Biochemist: The target is a DUF4248 domain-containing protein from Bacteroides.

Target sequence: MDNLKEFEEEVEERTWVINGFKTFSIVAQEYFPEYANSDAASKRMRNEIESDKLLFKEMQAAHYVHETTRLSPKQQQILFMIWGPEKIIIRYHITHK

Starting binder: MTIEELEKELIKIIKEAERLGIKDQRDRERFLKERFNKAVEKVDGLSEEDKEALKSLSVSAQRNPKKAAERIAKYVEEIKKRQ

Predicted structure:
Amino acid sequence: MDNLKEFEEEVEERTWVINGFKTFSIVAQEYFPEYANSDAASKRMRNEIESDKLLFKEMQAAHYVHETTRLSPKQQQILFMIWGPEKIIIRYHITHK
Amino acid sequence: MTIEELEKELIKIIKEAERLGIKDQRDRERFLKERFNKAVEKVDGLSEEDKEALKSLSVSAQRNPKKAAERIAKYVEEIKKRQ
């Protein structure tokens, strides 16, 4: 059997792995890469979270506050489910063992 | 207008923003916000809380149109369960 051929046409999907707390400003720069610095990206991200009433309600239930500096795993999950990954990379490559 | 018709209308508005290719993020947000607001106000029997929630979905709709459509559909189903 040709093991390499069985992996050649598989679509590799990006999996967003949540493993512990993540710094708010890092997530913000990933979602808002157009900003020159992390403070500007963080300000934009807080504004978007707090102005989307459904998102804000879910984040508050997960203990988000305006002063949040680290995102819990639950908070990250909520953002992923609503905004999607901070960037979408769909890799279509032949994979090898 | 029924809540089911609103769902379809909001999805049409999202698709229109994509079709027009509005490049400026603030212009896309304004386009979506204005049209969401107008459409939501046409639905009879919505609470003010539900109106504000549906209107606020315009904030992130330009970021991920597919997820926004899913969020709209999910929230509409929750409204229907309460009716």

Structural biologist: All structures and effects here are computed, by comparing predicted interfaces, and none is measured.

Biochemist: The first step is L20->K/Q25->N/Q62->H. What do those binder residues touch?

Structural biologist: Q25, in helix 2, grazes target E34 and R44, while L20 in helix 1 and Q62 in helix 3 have no lasting contact. The trio is predicted to stabilize the complex and becomes the running best. N25 only brushes target E34, and K20 and H62 make no consistent contact, so the contacts don't explain the gain.

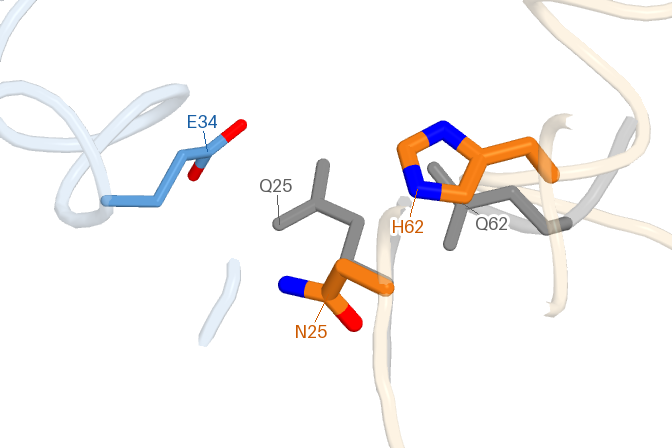
Q25->N and Q62->H near target E34, with old side chains in gray, new ones in orange and target residues in blue. Here and below, any dashes link polar atoms that lie close in one sampled model; the description keeps to bonds found in a majority of the models.

Biochemist: What about N64->E?

Structural biologist: Binder N64, in the loop after helix 3, rests against target W83. The change is predicted to destabilize the complex severely, leaving no reliable binding arrangement, and is dropped. A longer, charged side chain may be hard to accommodate beside that aromatic ring, where a small neutral amide fits.

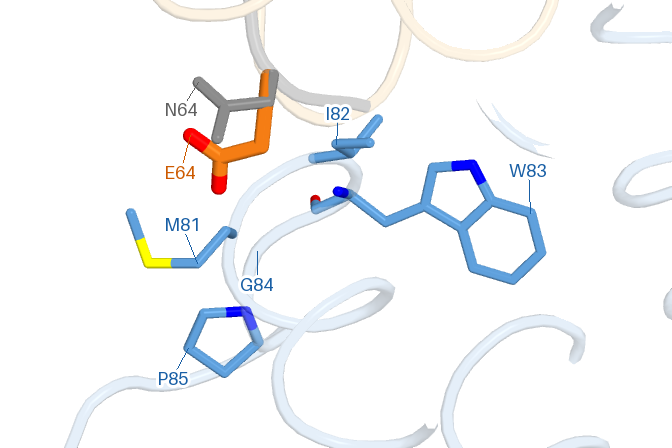
N64->E beside target I82, W83 and G84.

Biochemist: And L57->F/R63->E/N64->E?

Structural biologist: In binder helix 3, L57 lies against target L54. R63 hydrogen-bonds to the backbone of target Y31, packs against Y31, F32 and W83, and forms salt bridges with E48 and E86. N64 again rests on target W83. Together the changes are predicted to destabilize the complex greatly, and the binder can't be placed with confidence. Reversing a charge between target glutamates looks costly, but N64->E is damaging by itself, so the other changes can't be judged separately.

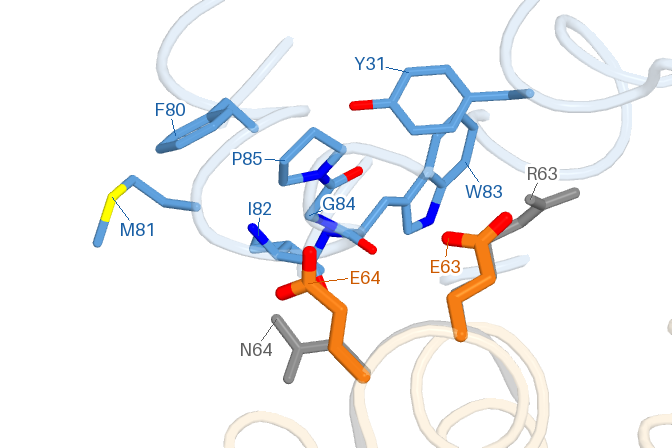
R63->E and N64->E near target Y31, I82 and W83.

Biochemist: What happens with R71->K?

Structural biologist: R71, in binder helix 4, makes a salt bridge with target D52 and leans on I82. The swap is predicted to destabilize the complex sharply, with no dependable pose. Lysine keeps the charge, so the site probably needs arginine's reach and its flat guanidinium group, which can donate several hydrogen bonds to a carboxylate.

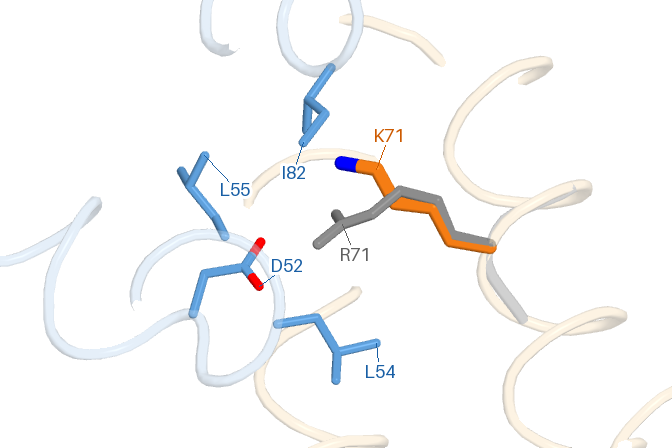
R71->K with target D52, L54, L55 and I82.

Biochemist: Next is R26->A/S56->N/R63->Q.

Structural biologist: Binder R26, in helix 2, has no regular partner. S56, in helix 3, sits against target D52 and hydrogen-bonds to the K53 backbone, and R63 has its aromatic and acidic contacts. This set is predicted to destabilize the complex heavily, and the pose becomes uncertain. Glutamine can't form R63's salt bridges and asparagine may crowd the serine's site, but neither is isolated here.

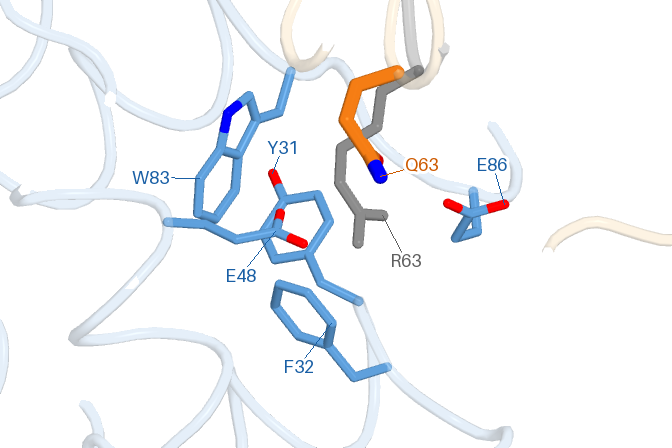
R63->Q among target Y31, F32, E48, W83 and E86.

Biochemist: How does E29->Q fare?

Structural biologist: E29, in binder helix 2, forms a salt bridge with target R44 but also sits near the like-charged E48. The change is predicted to stabilize the complex, giving a new running best. The binder shifts, and Q29 hydrogen-bonds to the backbone of target Y31. Binder R26 now meets target E34, binder E49 meets K53, and S56 trades its bond to the K53 backbone for one to E48. Binder R63 loses its hold on target F32 and E48. Relieving the repulsion plausibly outweighs the lost salt bridges, and an amide can still hydrogen-bond.

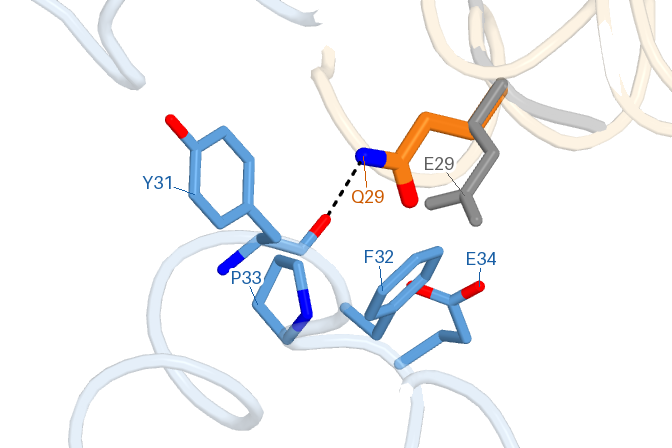
E29->Q near target Y31, F32, P33 and E34.

Biochemist: What of N64->H/K67->R/R71->V?

Structural biologist: Binder N64 now hydrogen-bonds to the backbone of target M81 and touches G84. K67, in helix 4, lies on target I82, and R71 still engages D52 and I82. The combination is predicted to destabilize the complex badly, with no trustworthy placement. Valine can't pair with an aspartate, which may be explanation enough, though the other changes could contribute.

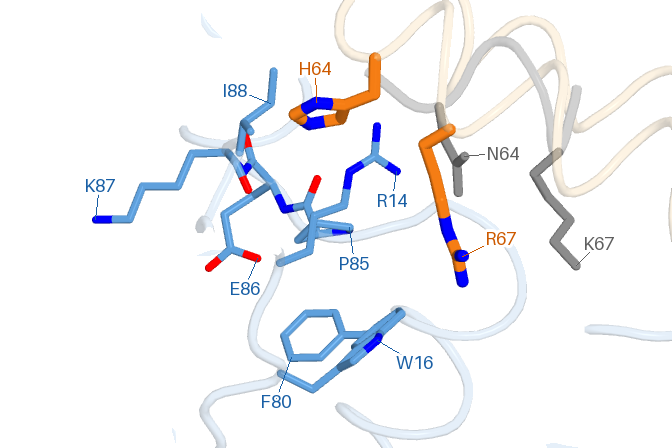
N64->H and K67->R with target F80, P85, E86 and K87.

Biochemist: And K67->Y?

Structural biologist: That replaces the binder lysine lying on target I82. It is predicted to destabilize the complex by a wide margin and isn't kept. Y67 packs against target M81 and hydrogen-bonds to its backbone, but the binder moves. Q29 exchanges the target's Y31 backbone for R44, binder E49 leaves target K53, and S56 loses its bond to target E48. Fitting the ring in this setting may cost more elsewhere than it gains locally.

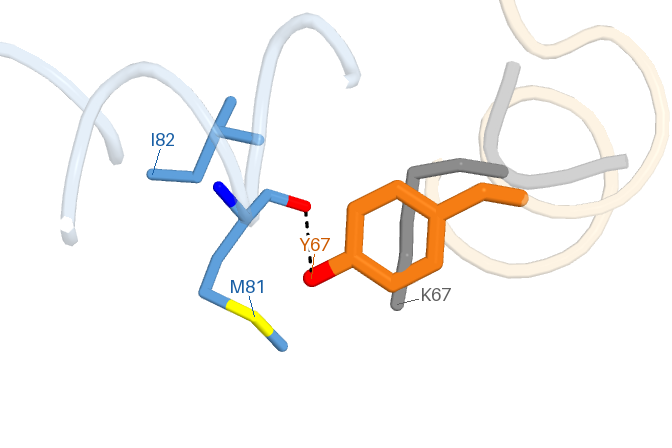
K67->Y beside target M81 and I82.

Biochemist: What does E4->K do?

Structural biologist: Binder E4, in helix 1, has no persistent contact with the target. The predicted stability is essentially unchanged, so the running best stays. K4 finds no partner either, although binder Q29 picks up a hydrogen bond to target E34. The charge is probably too far from the interface to matter.

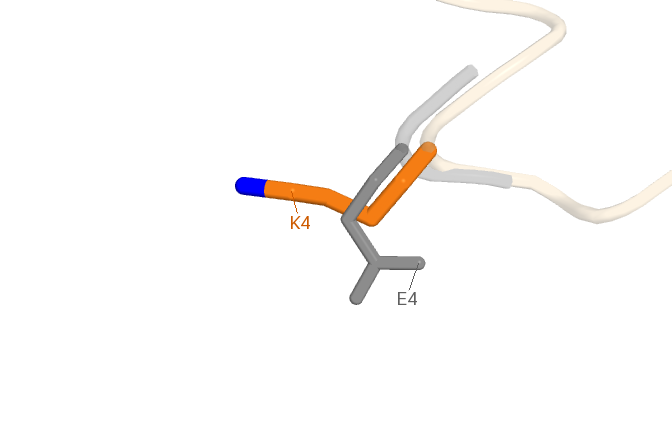
E4->K, with no target residue close enough to be drawn.

Biochemist: Then I14->V/E18->K?

Structural biologist: Both are in binder helix 1, and neither normally reaches the target. The pair is predicted to leave stability about where it was and isn't carried forward. In a shifted pose, V14 and K18 both touch target F7. Meanwhile binder Q29 and S60 lose their bonds to the backbones of target Y31 and I82, and binder E49 parts from K53. The gains and losses may simply cancel.

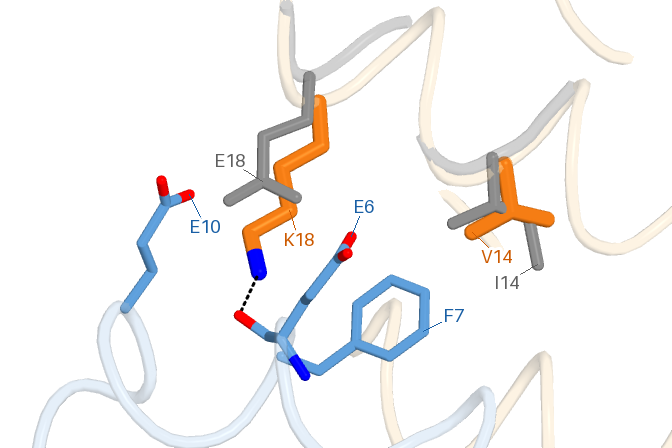
I14->V and E18->K near target E6, F7 and E10.

Biochemist: How about K66->Q/K67->Y?

Structural biologist: In binder helix 4, K66 skims target F7 and E8, and K67 lies on I82. This pair is predicted to stabilize the complex and becomes the running best. Q66 has no lasting contact, while Y67 covers both target M81 and I82, a hydrophobic patch suited to an aromatic ring. As the binder resettles, Q29 leaves the target's Y31 backbone to hydrogen-bond with R44 and E48. Binder R26 moves from target E34 toward the like-charged R44, and binder E49 leaves K53. Since the tyrosine alone does poorly, Q66 makes the difference in its presence, perhaps by letting the ring seat better. Q66's own contacts don't show how.

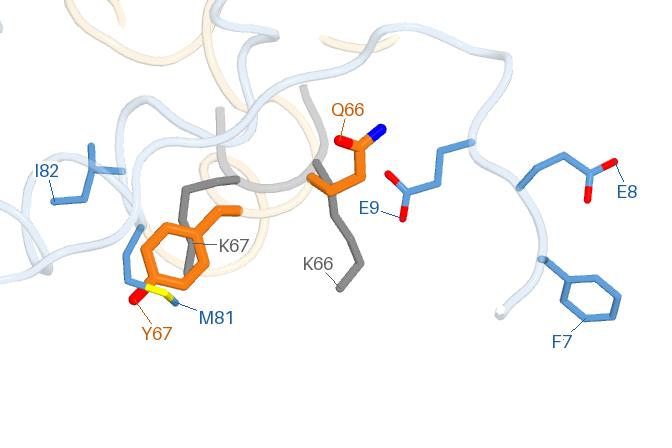
K66->Q and K67->Y with target F7, E8, M81 and I82.

Biochemist: What comes of R26->E/N64->Y/R71->T?

Structural biologist: Binder R26 lies against target R44 despite their shared charge, N64 bonds to the target's M81 backbone, and R71 holds D52 and I82. The set is predicted to destabilize the complex strongly, and no convincing pose emerges. Glutamate might complement target R44, but any benefit could be masked by the lost R71 salt bridge or by a bulky ring in the loop.

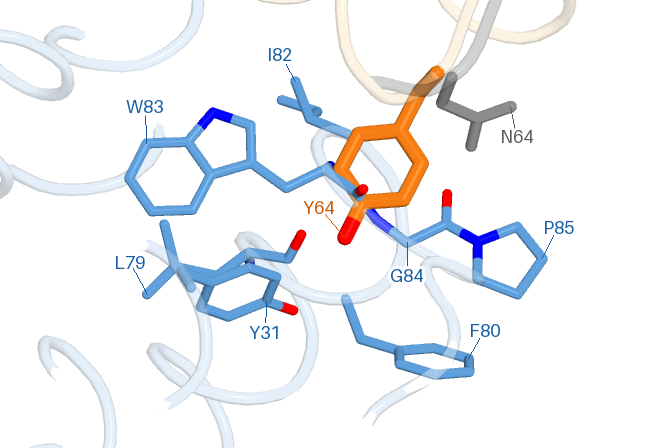
N64->Y near target F80, I82, W83 and G84.

Biochemist: And E52->A/R71->N?

Structural biologist: Binder E52, in helix 3, only grazes target K53, whereas R71 pairs with the target's D52 and leans on I82. These changes are predicted to destabilize the complex markedly, leaving the binder's position unresolved. The likelier cause is asparagine, which is short and uncharged, although the two changes aren't separated.

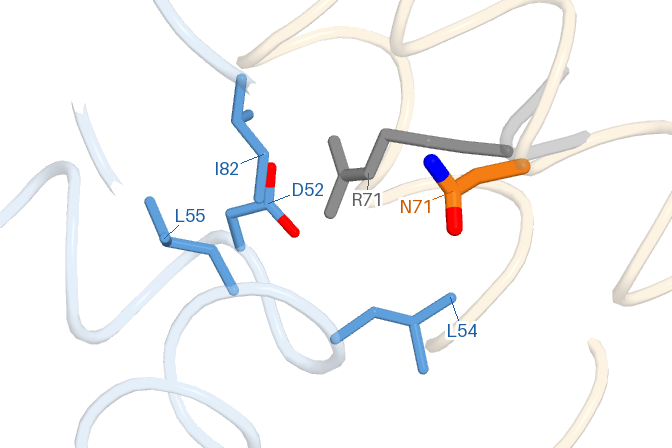
R71->N with target D52, L54, L55 and I82.

Biochemist: What about R63->N?

Structural biologist: In the running best, binder R63 hydrogen-bonds to the backbone of target Y31 and packs against F32 and W83. This single change is predicted to destabilize the complex drastically, with no credible pose, so the arginine matters in its own right. Asparagine is probably too short to lie along the aromatic rings and still reach the backbone.

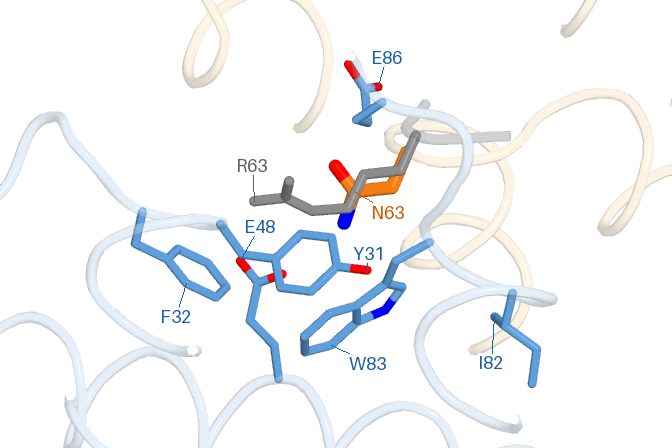
R63->N among target Y31, F32, E48 and W83.

Biochemist: Next, N64->I/Y67->M/R71->N.

Structural biologist: Binder N64 bonds to the backbone of target M81, Y67 covers M81 and I82, and R71 engages D52 and I82. Replacing them is predicted to destabilize the complex severely, and the docking is unreliable. Isoleucine's side chain can't hydrogen-bond, methionine lacks the broad ring and asparagine lacks the charge, so the cost could come from any of them.

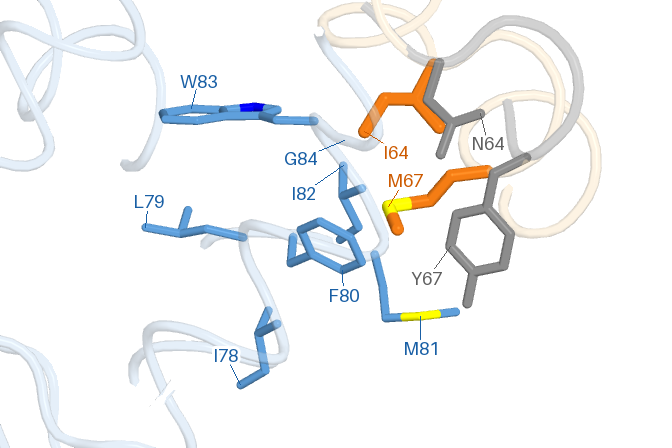
N64->I and Y67->M near target M81, I82 and W83.

Biochemist: What happens with R63->K/R71->K?

Structural biologist: Binder R63 contacts target Y31, F32 and W83, and R71 contacts D52 and I82. The double swap is predicted to destabilize the complex greatly, with no well-defined pose. Keeping both positive charges evidently isn't enough. R71->K is already very costly alone, though, so this says little about lysine at 63.

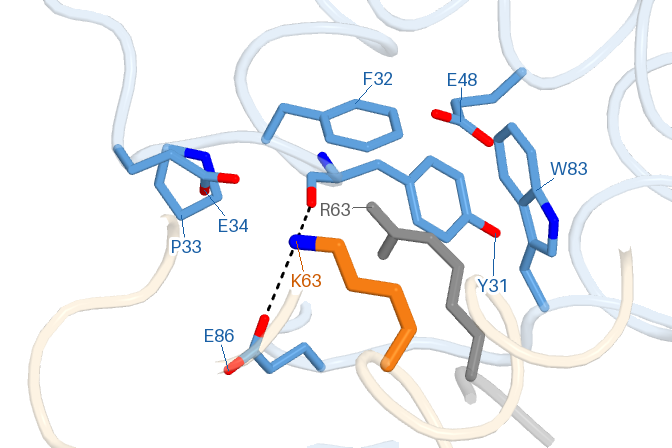
R63->K with target Y31, F32, E48, W83 and E86.

Biochemist: And S56->E/R71->K?

Structural biologist: Binder S56 nestles against target D52 and K53, bonding to the latter's backbone, and R71 pairs with that same D52. The changes are predicted to destabilize the complex heavily, and no firm placement remains. Glutamate could crowd and repel the target aspartate, but the lysine may account for the loss by itself.

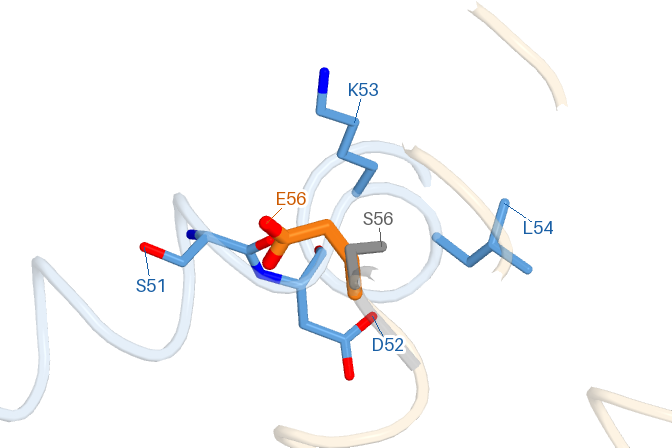
S56->E beside target S51, D52, K53 and L54.

Biochemist: How does E52->Y/R63->V fare?

Structural biologist: Binder E52 brushes target K53, and R63 spans target Y31, F32 and W83. This pair is predicted to destabilize the complex sharply, again without a dependable pose. Valine offers neither the length nor the hydrogen-bond donors of arginine, which fits the result with asparagine there. The tyrosine's share is unknown.

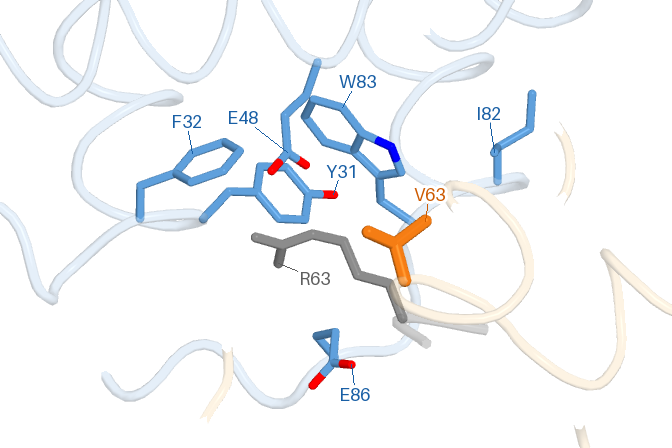
R63->V among target Y31, F32, I82 and W83.

Biochemist: Which design comes out best overall?

Structural biologist: The one carrying L20->K/Q25->N/E29->Q/Q62->H/K66->Q/K67->Y. It is predicted to form a far more stable complex than the starting binder, with a confidently modelled interface.

Final binder: MTIEELEKELIKIIKEAERKGIKDNRDRQRFLKERFNKAVEKVDGLSEEDKEALKSLSVSAHRNPQYAAERIAKYVEEIKKRQ

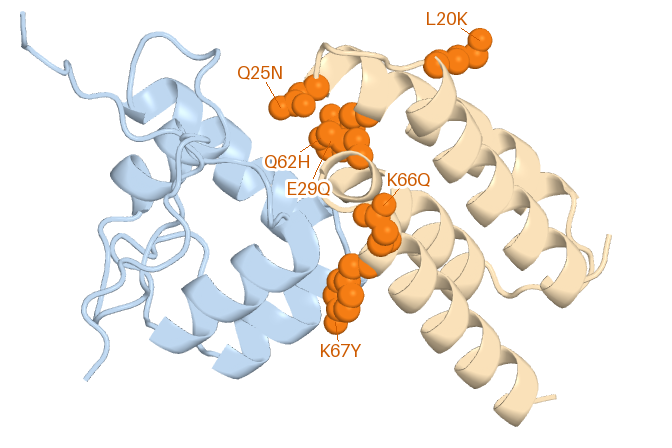
The whole final complex, with the target in pale blue, the binder in pale orange and side chains that differ from the start as orange spheres.

Biochemist: So what does this target want from a binder?

Structural biologist: The predictions favor arginine at binder positions 63 and 71. One lies against target F32 and W83 and reaches the Y31 backbone, while the other pairs with D52 and leans on I82. They also favor neutral amides at binder 29, between target R44 and E48, and at 64, by the M81 backbone. Tyrosine at 67 suits target M81 and I82, but is favored only alongside Q66.

Around these, binder S56 and S60 supply small hydrogen-bonding groups, V59 packs against target E48, S51 and D52, and L57 and Y75 cover target L54, though none of them is tested alone. The changes confined to helix 1 make little difference. The predictions argue against glutamate at 29 or 64, tyrosine at 67 while K66 remains, and replacing either key arginine, even with lysine at 71.